Q: The target is large ribosomal subunit protein bL17 from Candidatus Saccharibacteria: MHRHGYKGRKFGRERDQRRALMKGLATSLVEHGKIETTLPKAKELVRYIEKLITKAKKGDLHNRRLVISGLSTQAAAYKLVDEIAPQLGGRTSGHVRVTRTRLRVGDAAQMATIEFVDELKPAGKETK

The starting design is a 64-residue minibinder: YDPYDLVKDVVRTYTRALAAGASKEDILELTDLMVRASDAADAGDEDAFRALLPRFERVKRRLQ

The predicted pose of the binder on its target:
């Protein structure tokens, strides 16, 4: 195996990109309740969002700040802490599930849906 | 564009689009671009990366 291309590693840039991607995907999941991505990224997102949910359930100032830092918008962070986390009740883990869906056109990447396991009711919407 | 910079730029555009109430179609496009750009960057796949640029430019214009 030959290593070609750049001298040195772009380690910080790759990690920075991955963090930005996870923040974006997690934000979309919180806003929409379900998203679709590639299966490997879905699995990574599960670990990412489970950590945020754990912090959101604690609800103190320190953990709220960590949730805000982990999502792309303050609105999404408040939604997770104040709206979603209370509805996730008695679970300690397994708050989201990954379901394989389709092969992406072009590269045939295995896609998957990530969604909250529990049915969520948005505040001020579609309540009985 | 550097591939890792494209991923970050798509994510930033996505965040702004969410805050601005962009259409579902535009949000889905940005989400797909986000994922595909990350895949291309991870693979070092220059052709895949470059193929995404016109799509990203089109959605950016729609959001202006």
């Amino acid at each position: 195996m030959h290593r070609h291309g750049y001298k040195g590693r772009k380690f910080g840039r790759e990690r920075d990109q991955r963090r930005a991607l996870m923040k974006g995907l997690a934000t979309s999941l919180v806003e929409h309740g379900k998203i679709e991505t590639t299966l490997p990224k879905a699995k990574e997102l599960v670990r990412y969002i489970e950590k945020l949910i754990t912090k959101a359930k604690k609800g103190d100032l320190h953990n709220r700040r960590l949730v805000i830092s982990g999502l792309s918008t303050q609105a999404a962070a408040y939604k997770l802490v104040d709206e979603i986390a209370p509805q996730l009740g008695g679970r300690t883990s397994g708050h989201v599930r990954v379901t394989r869906t389709r092969l992406r056109v072009g590269d045939a990447a295995q896609m998957a849906t990530i969604e909250f396991v529990d049915e969520l009711k948005p505040a001020g919407k579609e309540t009985k | 564009y550097d591939p890792y910079d494209l991923v970050k730029d798509v994510v930033r555009t996505y965040t702004r689009a969410l805050a601005a109430g962009a259409s579902k179609e535009d949000i889905l496009e940005l989400t797909d671009l986000m994922v595909r750009a990350s895949d291309a960057a991870d693979a070092g796949d220059e052709d895949a990366f470059r193929a995404l640029l016109p799509r990203f430019e089109r959605v950016k214009r729609r959001l202006q």

How does it sit on the target?

A: All structures and binding outcomes here come from computation, not measurement. On the binder's first helix, Tyr4, Val7, Val11 and Tyr14 follow the target from Arg13 to Ser28. On its second, Met34 lies against the target's Leu21 and Gly24, and Ser38 hydrogen-bonds to the target's Gln17. The binder's Asp2, Asp5, Asp39 and Asp42 form salt bridges with positively charged target residues.

Q: Is tyrosine 14 to histidine favourable or unfavourable for binding?

A: Favourable, as predicted, and this mutant becomes the incumbent, the best design so far. His14 keeps the packing on target Gly24 and a hydrogen bond to Ser28, but loses tyrosine's other Ser28 contacts. The binder's Leu18, Ile27 and Thr31 now reach the target's Thr27, His32 and Ser28 respectively, so the smaller ring may let both helices settle closer.

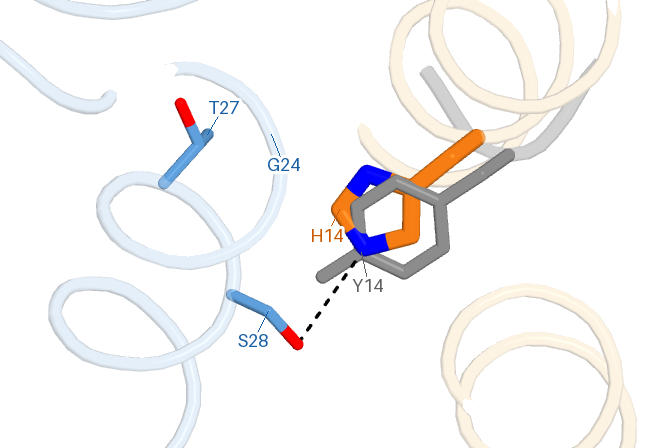
Tyrosine 14 to histidine, with the old side chain gray, the new one orange, and target Gly24, Thr27 and Ser28 blue. These views use one predicted model apiece and draw its polar contacts as dashes; the discussion ignores those that don't recur across predictions.

Q: What's proline 3 to alanine likely to do to binding?

A: Likely enhance it, and the edit is carried forward. Neither residue makes lasting contact with the target, so contacts don't explain the gain. Alanine's less constrained backbone may suit the start of the first helix.

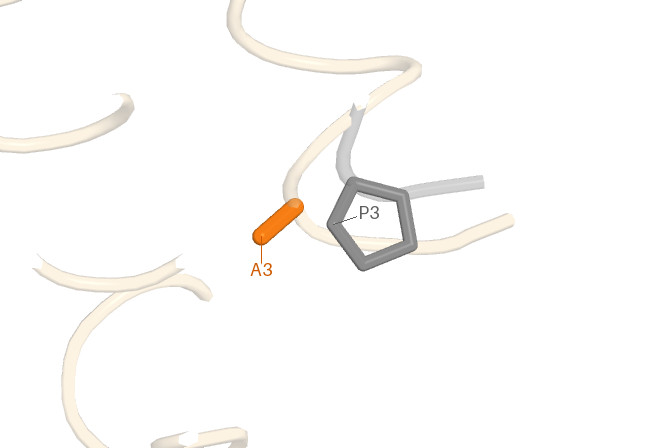
Proline 3 to alanine, with no target residue near enough to draw.

Q: Could valine 7 to phenylalanine cost the binder some of its grip?

A: No, the predicted grip tightens greatly, and Phe7 joins the incumbent. Valine touches only the target's Gln17, whereas the ring also reaches Ala20 and Leu21. Covering that hydrophobic patch probably outweighs the losses elsewhere, which include binder Asp5's salt bridge to target Arg13.

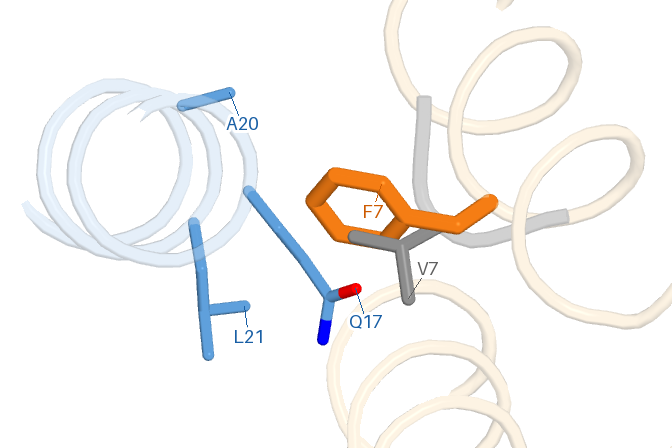
Valine 7 to phenylalanine, beside target Gln17, Ala20 and Leu21.

Q: Is isoleucine 27 to leucine harmful or helpful to the complex?

A: Neither; it is modelled as roughly neutral, so the incumbent stays. Both isomers rest against the target's His32 from the second helix. The binder's His14 loses its contacts with target Gly24 and Ser28, at no evident cost.

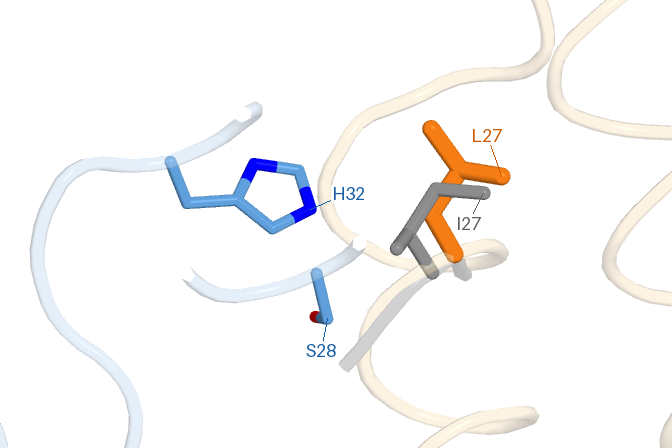
Isoleucine 27 to leucine, near target Ser28 and His32.

Q: Does the isoleucine 27 to tyrosine mutant gain or lose affinity compared with the incumbent?

A: Neither; predicted affinity is about conserved, and Ile27 remains. Tyrosine keeps the contact with target His32, and also packs against Glu31 and hydrogen-bonds to its backbone. Binder Leu18 meanwhile leaves target Thr73, which may offset those additions.

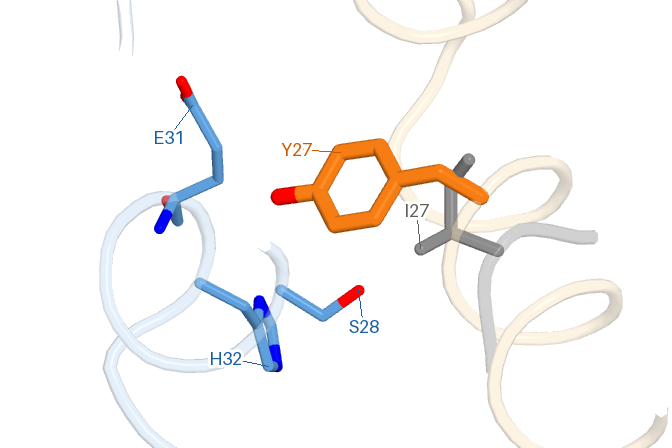
Isoleucine 27 to tyrosine, with target Ser28, Glu31 and His32.

Q: Would arginine 36 to lysine be favourable or unfavourable?

A: Unfavourable for predicted binding. Either residue puts a positive charge on the second helix near the target's Arg104, but only arginine also packs against it. Flat guanidinium groups can stack despite their like charges, so lysine may keep the repulsion without the compensation.

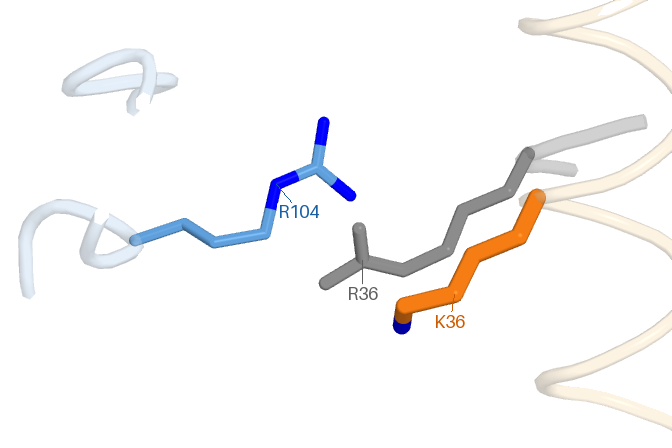
Arginine 36 to lysine, next to target Arg104.

Q: What is phenylalanine 7 to methionine expected to do to binding?

A: It is expected to diminish it sharply. Methionine still meets the target's Gln17 and Leu21 but misses Ala20, and the binder's Ser38 and Asp42 each lose a hydrogen bond to Gln17. Their new contacts with target Lys41 don't make up the difference. A broad, rigid ring seems to fit this patch better than a flexible chain.

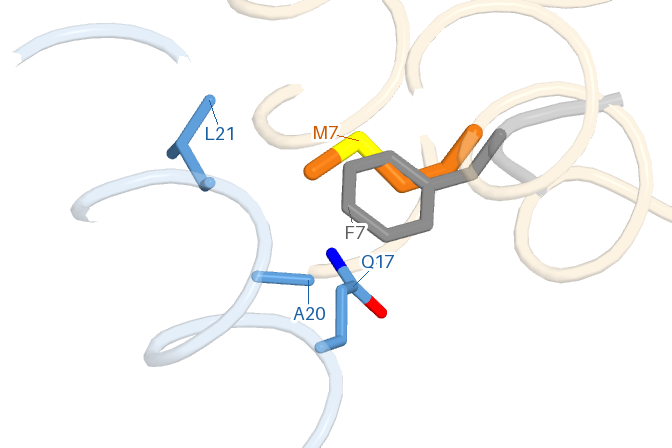
Phenylalanine 7 to methionine, with target Gln17, Ala20 and Leu21.

Q: Could tyrosine 4 to asparagine cost the binder some grip?

A: Yes, the modelled grip loosens. Tyrosine, early in the first helix, spans the target's Arg13 and Gln17, while the shorter asparagine reaches only Arg13. Among other losses, binder Asp2's salt bridge to Arg13 and binder Ser38's backbone hydrogen bond to Gln17 disappear, suggesting that the ring steadies its surroundings.

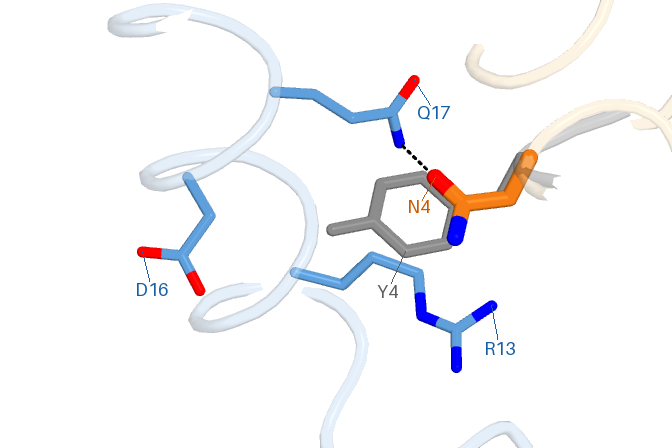
Tyrosine 4 to asparagine, near target Arg13, Asp16 and Gln17.

Q: Is tyrosine 4 to threonine helpful or harmful?

A: Harmful to the predicted complex. Threonine gives up the packing on target Arg13 and only grazes Gln17, and the same salt bridge and backbone hydrogen bond go missing. A hydroxyl on a short, branched side chain appears to be no substitute for the ring.

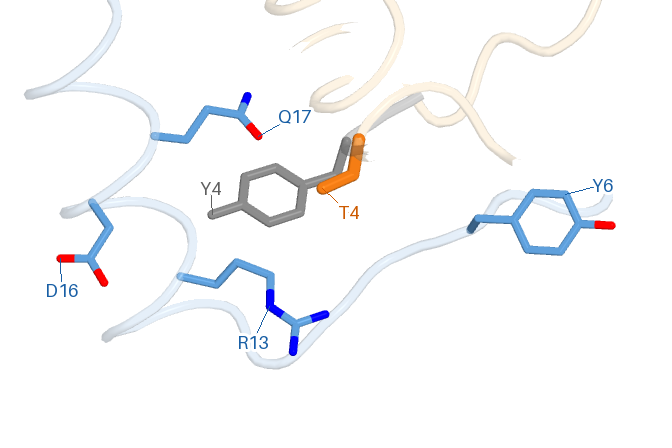
Tyrosine 4 to threonine, with target Tyr6, Arg13, Asp16 and Gln17.

Q: Explain whether the valine 35 to tyrosine mutant gains or loses affinity against the incumbent.

A: It loses affinity in the prediction. Valine, on the second helix, sits against the target's Leu25 and Lys41. Tyrosine keeps Lys41 but trades Leu25 for Thr37 and Thr38. The ring may be too bulky for the hydrophobic spot that valine occupies.

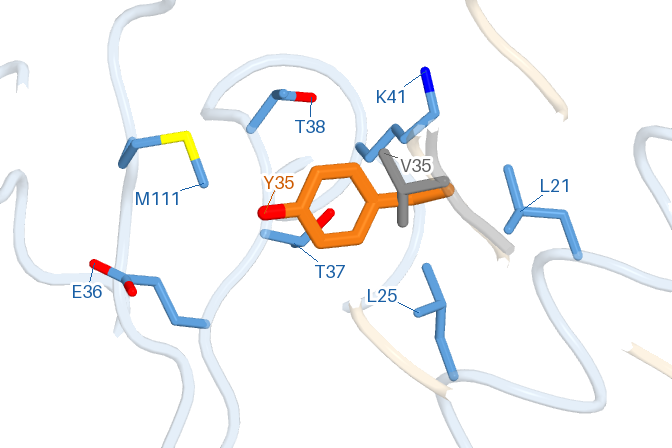
Valine 35 to tyrosine, among target residues including Leu25, Thr37, Thr38 and Lys41.

Q: State whether methionine 34 to arginine is favourable or unfavourable for binding.

A: Strongly unfavourable, by prediction. Methionine lies on the target's Leu21 and Gly24, a nonpolar surface where burying a charge would probably be costly. The mutant cannot be placed reliably on the target, however, so arginine's contacts are unknown.

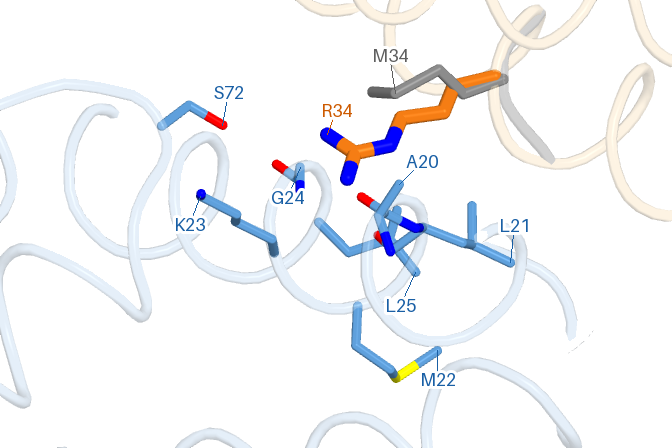
Methionine 34 to arginine, laid onto the incumbent's pose, with target residues including Leu21, Gly24 and Leu25.

Q: What's alanine 41 to threonine likely to do?

A: Likely nothing to binding, so Ala41 stays. From the second helix, alanine just brushes the target's Gln17. Threonine makes fuller contact with it, but apparently too little is added to matter.

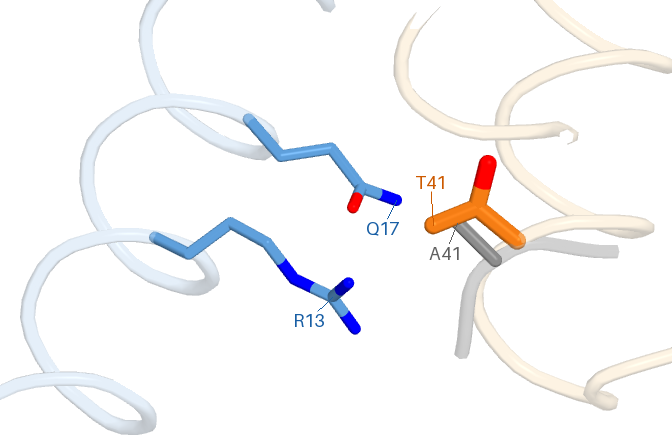
Alanine 41 to threonine, near target Arg13 and Gln17.

Q: Might tyrosine 4 to glycine cost the binder some of its hold?

A: Yes, the computed hold weakens. With no side chain, the position loses target Arg13 and scarcely meets Gln17, and the binder's Ser38 and Asp42 each drop a hydrogen bond to Gln17. As with asparagine and threonine, the missing ring is the simplest explanation.

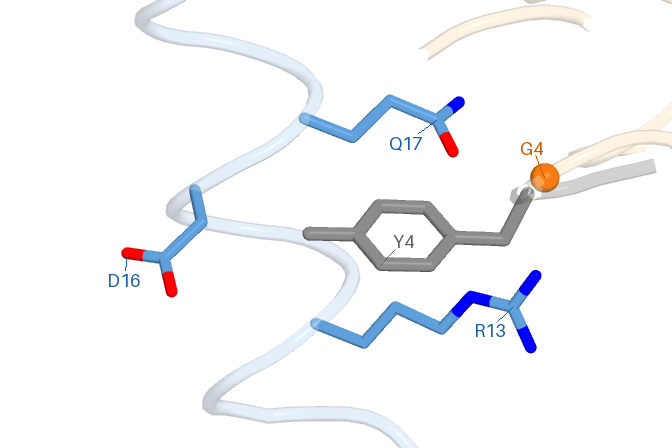
Tyrosine 4 to glycine, beside target Arg13, Asp16 and Gln17.

Q: Does aspartate 2 to glutamine harm or help the complex?

A: Neither; it looks neutral in the model, and the incumbent stands. Asp2, in the binder's opening loop, forms a salt bridge with target Arg13, while glutamine finds no stable partner. That bridge seems dispensable, so its loss probably doesn't account for the results at binder position 4.

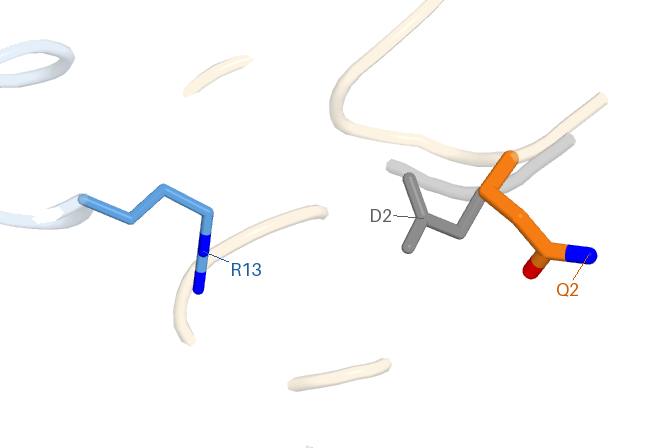
Aspartate 2 to glutamine, with target Arg13.

Q: Does the serine 38 to aspartate mutant gain or lose affinity relative to the incumbent?

A: It gains predicted affinity and becomes the incumbent. On the second helix, aspartate preserves serine's hydrogen bonds to target Gln17 and its packing on Leu21. It adds salt bridges to the target's Arg18 and Lys41, and packs against Lys41 too. This charge pairing plausibly outweighs binder Val35's lost contact with target Leu25.

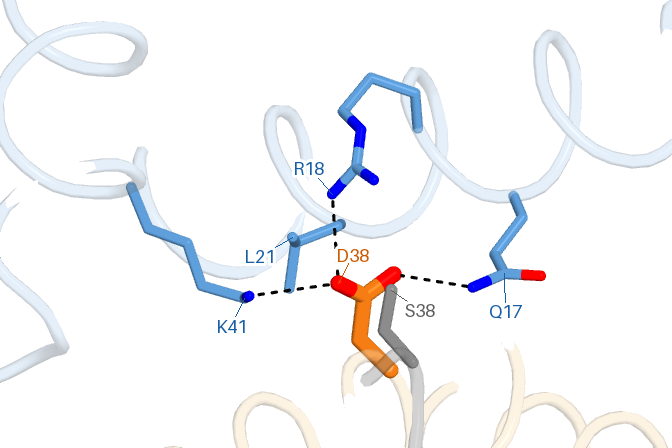
Serine 38 to aspartate, with target Gln17, Arg18, Leu21 and Lys41.

Q: Is aspartate 39 to proline favourable or unfavourable for binding?

A: It is predicted to be very unfavourable. Aspartate forms a salt bridge with target Lys41, which proline hardly reaches. Proline also lacks the backbone amide hydrogen that a helix relies on, so it may distort the second helix. This mutant can't separate the two effects.

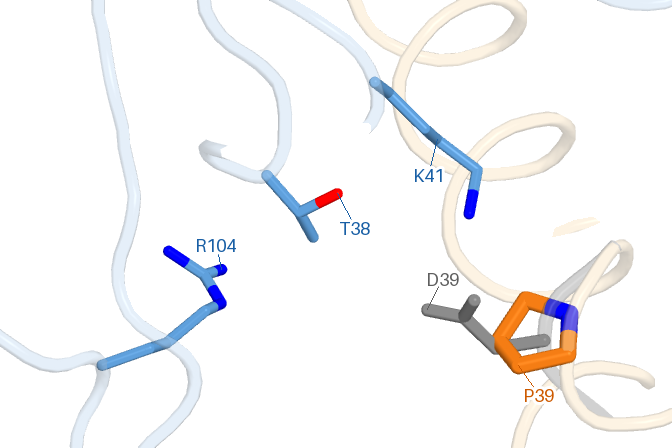
Aspartate 39 to proline, near target Thr38, Lys41 and Arg104.

Q: Which design comes out best overall?

A: The one combining Ala3, Phe7, His14 and Asp38: YDAYDLFKDVVRTHTRALAAGASKEDILELTDLMVRADDAADAGDEDAFRALLPRFERVKRRLQ

It is predicted to bind far better than the start, and its interface is modelled with confidence.

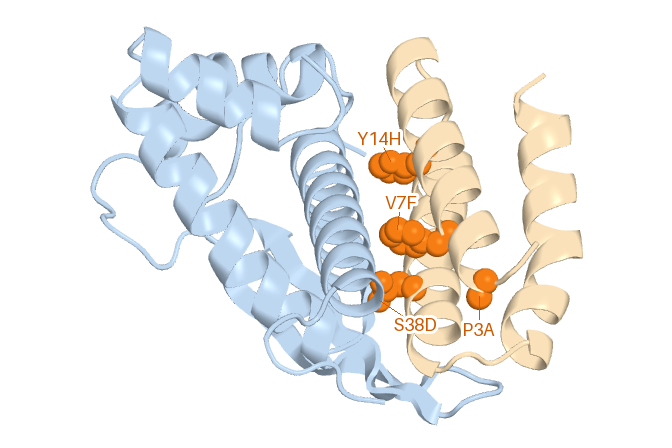
The whole final complex, with the target pale blue, the binder pale orange, and side chains that differ from the start as orange spheres.

Q: What does this target want from a binder?

A: The predictions favour nonpolar cover along the target helix bearing Gln17, Ala20, Leu21 and Gly24, supplied by aromatic rings at binder positions 4 and 7 and methionine at 34. Alongside, they favour acidic side chains, with the binder's Asp38, Asp39 and Asp42 facing the target's Arg18 and Lys41. In the binder they also prefer histidine to tyrosine at 14, arginine to lysine at 36, and alanine to proline at 3. Positions 2, 27 and 41 tolerate the edits tried without benefiting.

They argue against removing the ring at binder position 4 or 7, putting a positive charge at 34, replacing compact Val35 with a bulky ring, or introducing proline into the helix at 39.